# Tuning a minibinder against a plant MADS-box protein

The target is a MADS-box domain-containing protein from flowering plants, a member of a well-known family of transcription factors.

Target sequence: MGRGKVELKRIENKINRQVTFAKRRNGLLKKAYELSVLCDAEVALIIFSARGKLYEFCSGPSITKTLERYDRCSYGAQEGKLAGNDTEVRRTIIREVIYHYR

The starting binder has 84 residues: NLVEELEAFFDFLIYFIENFDDDDDDDDDDDDKKKFQIIVIIQGDFSDEARKVIEKYKKMIKKAIKKAKKYKFYIPLIIWINNQ

Predicted starting complex, target first:
């Protein structure tokens, strides 16, 4: 069993990974939709890959408005110092997503 | 039903993180992990039971991210309880 069978198996494995990832991604987006409908909750889900691919679900009018509303409420509601690294990283990610939709 | 739907969502998210495999295979790049950003914002008026489930899963998600060896995940899980 020569190189042809090994290379074919590698191609099949890559195709299976591509199908599995898309299926898992779509499943997660579907679960976010189900949560928003069944629980009367506003849900936003964003998957942003290193290759610049963006996948999203937003139950509200737009994901940018949801992110902007969250940013306003978090800023006004914070009393203690939450300006740690996690806070800055979170704001950077939100800004990058908003910029993507500009 | 709310608790069940929250658990189902979070279980799937954890499964997604733990079994994450990018379909674009740059497997020769092993000095820096590939970065992924998953932003989850959930806003609602949740019962005390639902709030406890959310806090439990926030911890479980942080553990799953630390255990994910292939990829560097930035998952700002943002859960905002309305009016509180």
């Amino acid at each position: 069993m020569g190189r042809g069978k090994v290379e074919l198996k590698r191609i099949e494995n890559k195709i299976n990974r591509q199908v599995t990832f898309a299926k898992r991604r779509n499943g997660l987006l579907k679960k976010a939709y189900e949560l928003s409908v069944l629980c009367d909750a506003e849900v936003a889900l964003i998957i942003f890959s290193a290759r610049g691919k963006l996948y999203e679900f937003c139950s509200g009018p737009s994901i940018t408005k949801t992110l902007e509303r969250y940013d306003r409420c978090s800023y006004g509601a914070q009393e203690g110092k939450l300006a740690g690294n996690d806070t800055e990283v979170r704001r950077t990610i939100i800004r990058e997503v908003i910029y993507h939709y500009r | 039903n709310l608790v069940e739907e929250l658990e189902a969502f979070f279980d799937f998210l954890i499964y997604f993180i733990e079994n994450f495999d990018d379909d674009d295979d740059d497997d020769d790049d092993d000095d820096d992990k590939k970065k992924f950003q998953i932003i989850v914002i959930i806003q609602g008026d949740f019962s005390d039971e639902a709030r406890k489930v959310i806090e439990k899963y926030k911890k479980m998600i942080k553990k799953a991210i630390k255990k994910a060896k292939k990829y560097k995940f930035y998952i700002p899980l943002i859960i905002w309880i309305n009016n509180q």

The site combines a long target helix carrying F21, L28 and L35, a strand running through A44, I46 and F48, and further helices bearing Y70, R90 and I93. The binder lays its first helix against the long helix and pairs its first strand with the target's.

Every structure and outcome here comes from a computational model, and none has been verified by experiment. Each variant makes its swaps on the running best, initially the starting binder, and is compared with it.

## 1. Y15Q/Y74L

Predicted binding is about the same with Y15Q/Y74L. Binder Y15, in the first helix, only grazes target R24, while Y74, in the second strand, rests on target V89 and I93. Neither replacement makes a steady contact, which suggests these tyrosine contacts are dispensable here. Neither swap is kept.

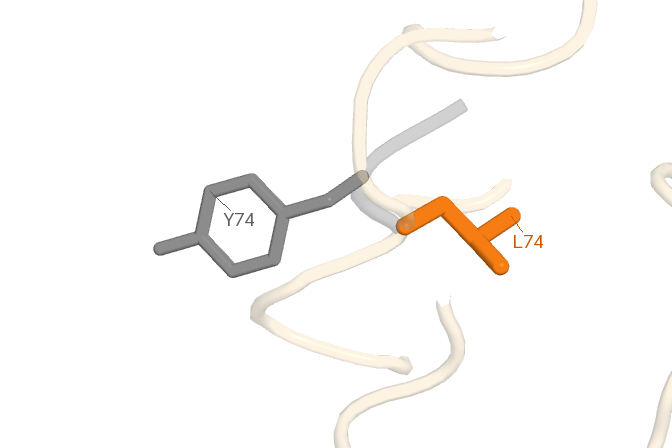
Y74L, with the old binder overlaid on the new pose, the old side chain gray and the new one orange; target residues, blue in other close-ups, are too distant to appear. Each close-up shows one of several predicted models, with close polar atoms joined by dashes; the text counts only contacts that most of the models share.

## 2. Q37H

Q37H leaves predicted binding essentially unchanged. In the binder's first strand, histidine preserves the backbone hydrogen bond to target F48 and the contact with target I93, but stops packing against F48. Strand pairing uses main-chain atoms, which may explain the tolerance. Q37 stays.

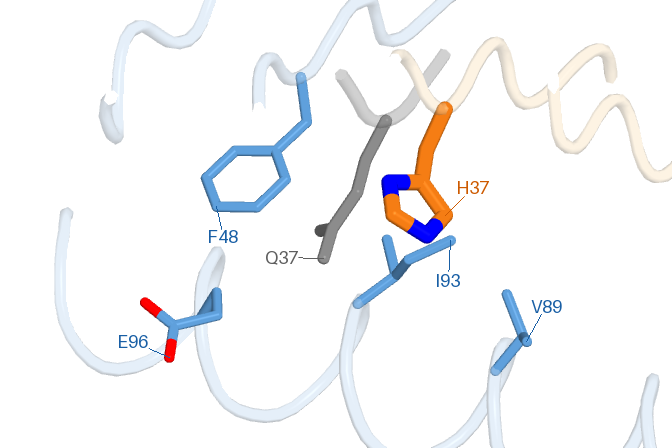
Q37H beside target F48, V89, I93 and E96.

## 3. D24T/I78K

D24T/I78K brings no clear predicted gain or loss. Binder loop residue D24 has no steady partner, and threonine merely brushes target R51. In the third strand, K78 leans on target Y70 as isoleucine does, plausibly through the hydrocarbon part of its side chain. Both swaps are dropped.

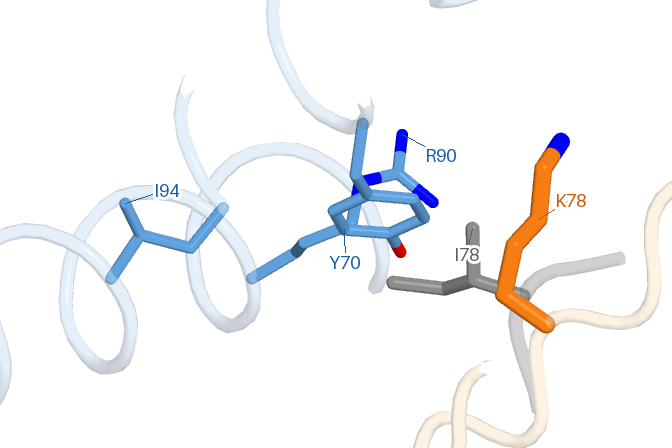
I78K with target Y70, R90 and I94.

## 4. D23A

Predicted binding is stronger with D23A, which becomes the running best. In the binder's acidic loop, D23 scarcely reaches target R17, whereas alanine packs against it. Binder D24 also gains a hydrogen bond to target Q18, and binder Y74 one to target D86. Losing an acid near an arginine might seem costly, but a small, neutral residue may let this crowded run of charges settle closer.

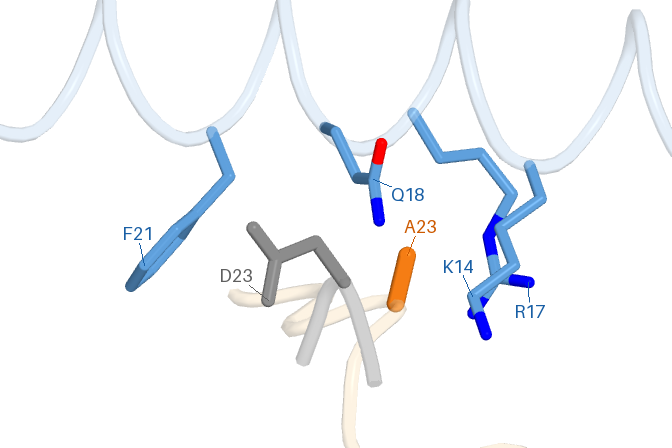
D23A among target K14, R17, Q18 and F21.

## 5. Q37R

With Q37R, predicted binding holds level. Arginine repeats glutamine's backbone bond to target F48 and its packing against F48 and I93, with no new partner for its charge. Elsewhere, binder D26 loses a salt bridge to target R17. The running best is unchanged.

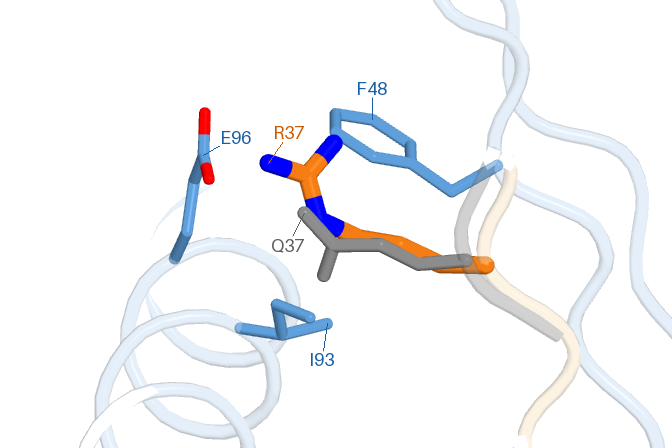
Q37R near target F48, I93 and E96.

## 6. V40F

V40F makes little difference to predicted binding and is set aside. Valine in the binder's first strand hardly reaches target A44 and L45, while phenylalanine nestles against target L35, V43 and L45. The ring suits this hydrophobic patch chemically, but the added packing yields no clear benefit, perhaps offset by lost contacts such as binder I41 with target A44.

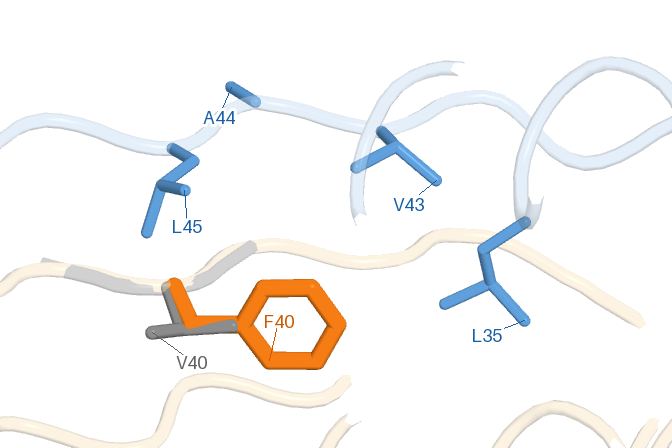
V40F with target L35, V43, A44 and L45.

## 7. I39M/Q43R

I39M/Q43R gives a predicted gain, and both swaps carry forward. Binder M39 retains isoleucine's backbone bond to target I46 and its packing with I46 and I93, and also reaches target L67 and R90. A long, flexible, nonpolar side chain seems suited to this space between strand and helices.

At the end of the same binder strand, R43 trades glutamine's hydrogen bond to target R69 for a salt bridge with target E42, though it now sits near R69's like charge. Because the swaps arrive together, neither can claim the gain alone.

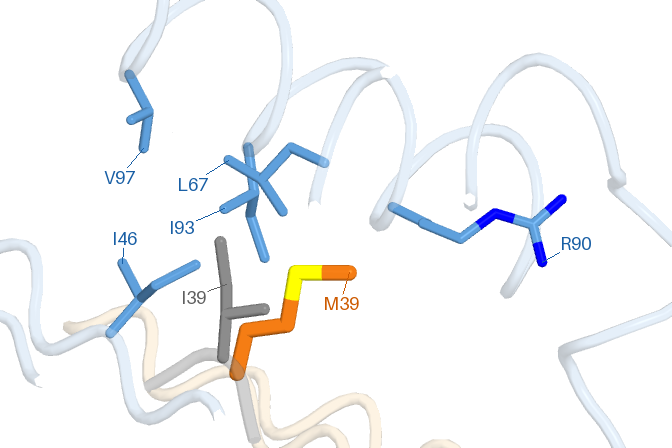
I39M surrounded by target I46, L67, R90, I93 and V97.

## 8. Q37R/V40F

Combining Q37R/V40F makes predicted binding stronger, and the pair joins the running best. Binder R37 restores packing against target F48, which Q37 lost in variant 7, and forms a salt bridge with target E96. Binder F40 again covers target L35, V43 and L45, beyond valine's reach.

Each swap was neutral alone, before I39M/Q43R. They may need each other or their new neighbors; these variants cannot tell us which.

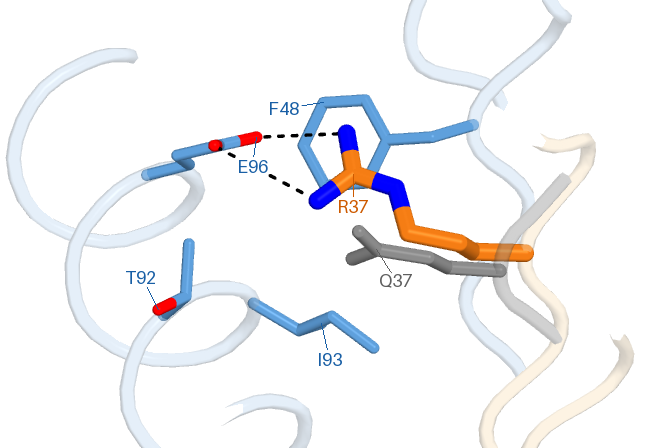
Q37R alongside target F48, T92, I93 and E96.

## 9. F36I

F36I produces a predicted gain and is carried forward. Near the start of the binder's first strand, phenylalanine touches target F21, I47 and S49, while isoleucine touches only target A50. Binder K34 regains target A50, and binder I41 regains target A44. The contacts offer no clear explanation, though a smaller, beta-branched residue may help the strand seat itself.

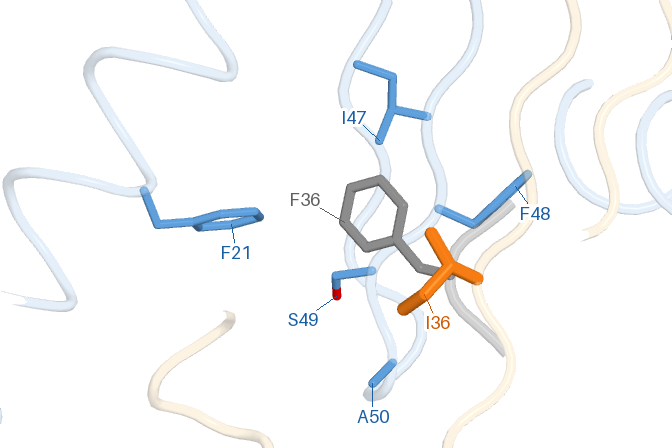
F36I with target F21, I47, F48, S49 and A50.

## 10. F40H

Predicted binding is much weaker with F40H, so F40 stays. Binder H40 holds none of phenylalanine's contacts with target L35, V43 and L45, and the binder's pose shifts. Since the smaller valine served in earlier designs, the likely problem is placing a polar ring against a hydrophobic patch, rather than size alone.

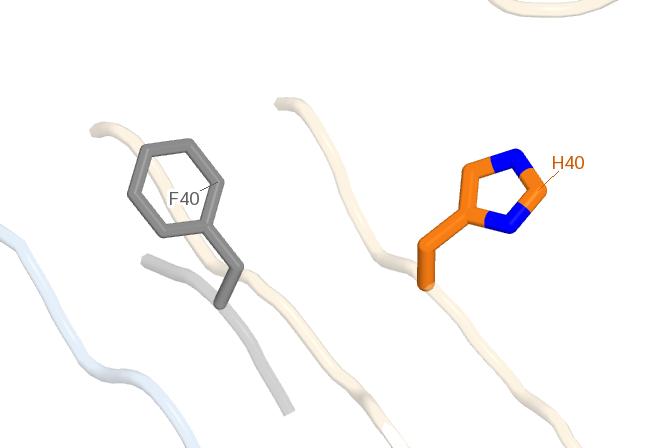
F40H, with the old binder overlaid on the new pose and no target residue near enough to draw.

## 11. M39Q/F40Y

M39Q/F40Y causes a large predicted loss and is discarded. Binder Q39 keeps the backbone bond and touches target I46 and I93, but gives up methionine's contacts with target R90 and I94. Binder Y40 retains target L45 while losing L35 and V43. Both swaps bring polar groups to largely nonpolar surroundings, a plausible cost, although their shares cannot be separated.

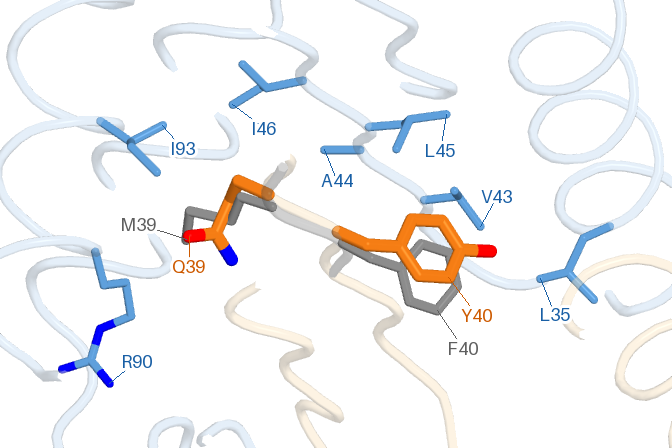
M39Q/F40Y with target L35, V43, A44, L45, I46, R90 and I93.

## 12. D21E

Predicted binding barely moves with D21E. In the binder's acidic loop, the salt bridge from D21 to target R17 gives way to simple packing by glutamate. Meanwhile, binder D22 gains a backbone hydrogen bond to target R17, and binder D24 a salt bridge to target R51. The loop appears able to exchange one polar contact for another. D21 remains.

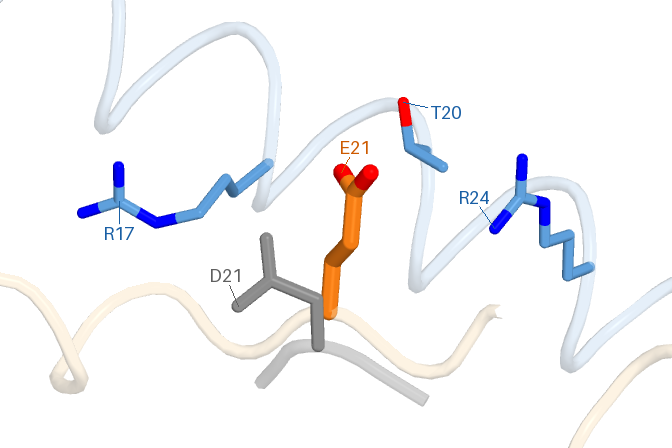
D21E near target R17, T20 and R24.

## 13. I41L

I41L is neutral for predicted binding and is not kept. Binder L41 preserves the backbone bond to target A44, while its side chain packs against target Y70 instead of A44. This strand position seems to accept either hydrophobic shape.

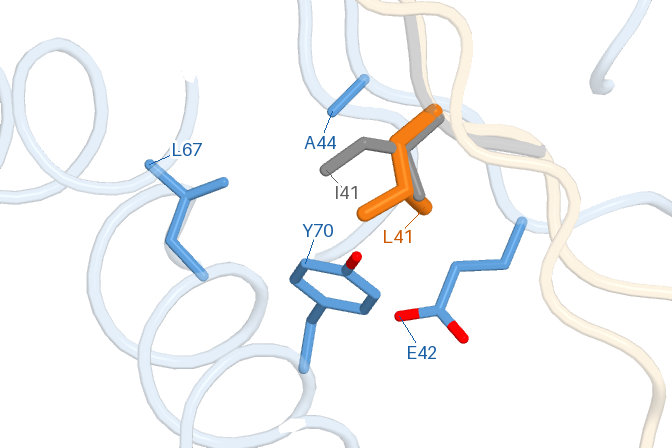
I41L beside target E42, A44, L67 and Y70.

## 14. I36V

Trimming the binder with I36V leaves predicted binding about where it was. Valine meets target A50 just as isoleucine does, so the extra carbon appears unnecessary. Both are compact and beta-branched, consistent with the idea from variant 9. I36 stays.

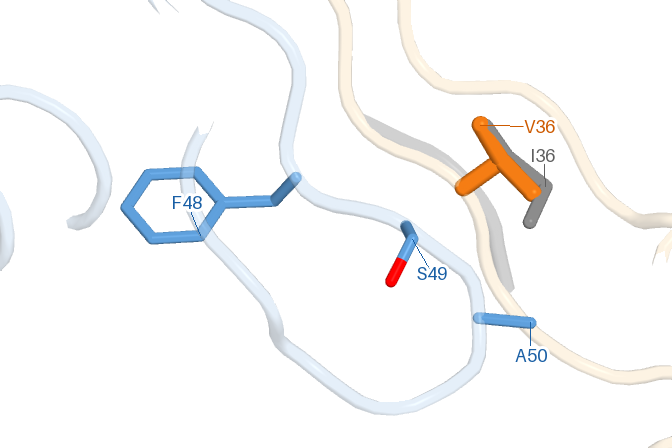
I36V next to target F48, S49 and A50.

## 15. F20R

F20R leads to a predicted loss and is dropped. Just past the binder's first helix, F20 packs against target F21. Arginine abandons that contact and only skims target R24, while binder Y15 loses its hydrogen bond to R24. Replacing an aromatic contact with a positive charge beside an arginine-rich helix probably accounts for the decline.

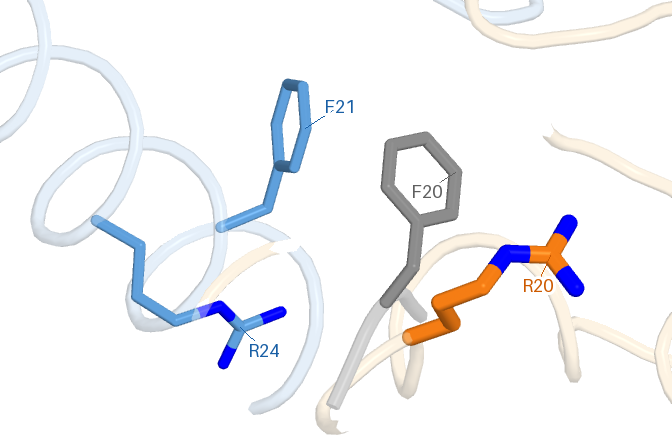
F20R with target F21 and R24.

## 16. M39T

Predicted binding is far weaker with M39T, and M39 is retained. Binder T39 keeps the backbone bond and packing with target I46, but loses target R90, I93 and I94. Binder P76 and I78 also lose touch with target R90. Threonine is probably too short and polar to bridge the target's strand and helix, which both isoleucine and methionine do.

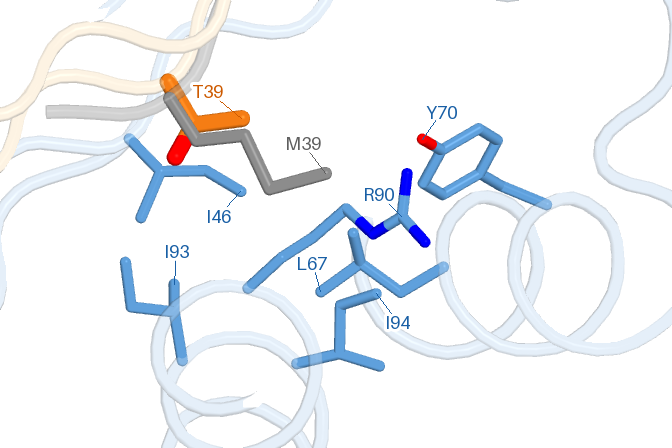
M39T amid target I46, L67, Y70, R90, I93 and I94.

## The final design

The best design overall is variant 9, carrying D23A/F36I/Q37R/I39M/V40F/Q43R. Its predicted binding is much stronger than the starting binder's, and its interface is modelled with confidence.

Final sequence: NLVEELEAFFDFLIYFIENFDDADDDDDDDDDKKKIRIMFIIRGDFSDEARKVIEKYKKMIKKAIKKAKKYKFYIPLIIWINNQ

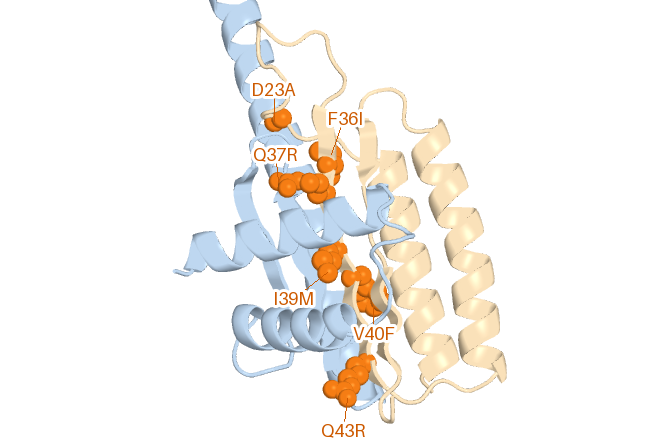
The final complex, with the target pale blue, the binder pale orange and side chains that differ from the start shown as orange spheres.

## What this target wants

The predictions favor a binder strand paired with target E42, A44, I46 and F48, with hydrophobic side chains at its center. Binder position 39 suits a long nonpolar residue such as methionine, reaching toward target I93 and I94. Position 40 suits phenylalanine against target L35, V43 and L45. Position 36 does well with isoleucine or valine, and position 41 with isoleucine or leucine. Arginines at binder positions 37 and 43 lie near target acids, though each helps only as part of a paired swap.

Along the target's long helix, the modelled interface uses binder F9, F12 and F16 around target L28, an arrangement these variants leave untested. Just beyond, the predictions favor phenylalanine at binder position 20 and alanine over aspartate at 23. Above all, they argue against polar residues at binder positions 39 and 40, and against trading the ring at 20 for a positive charge.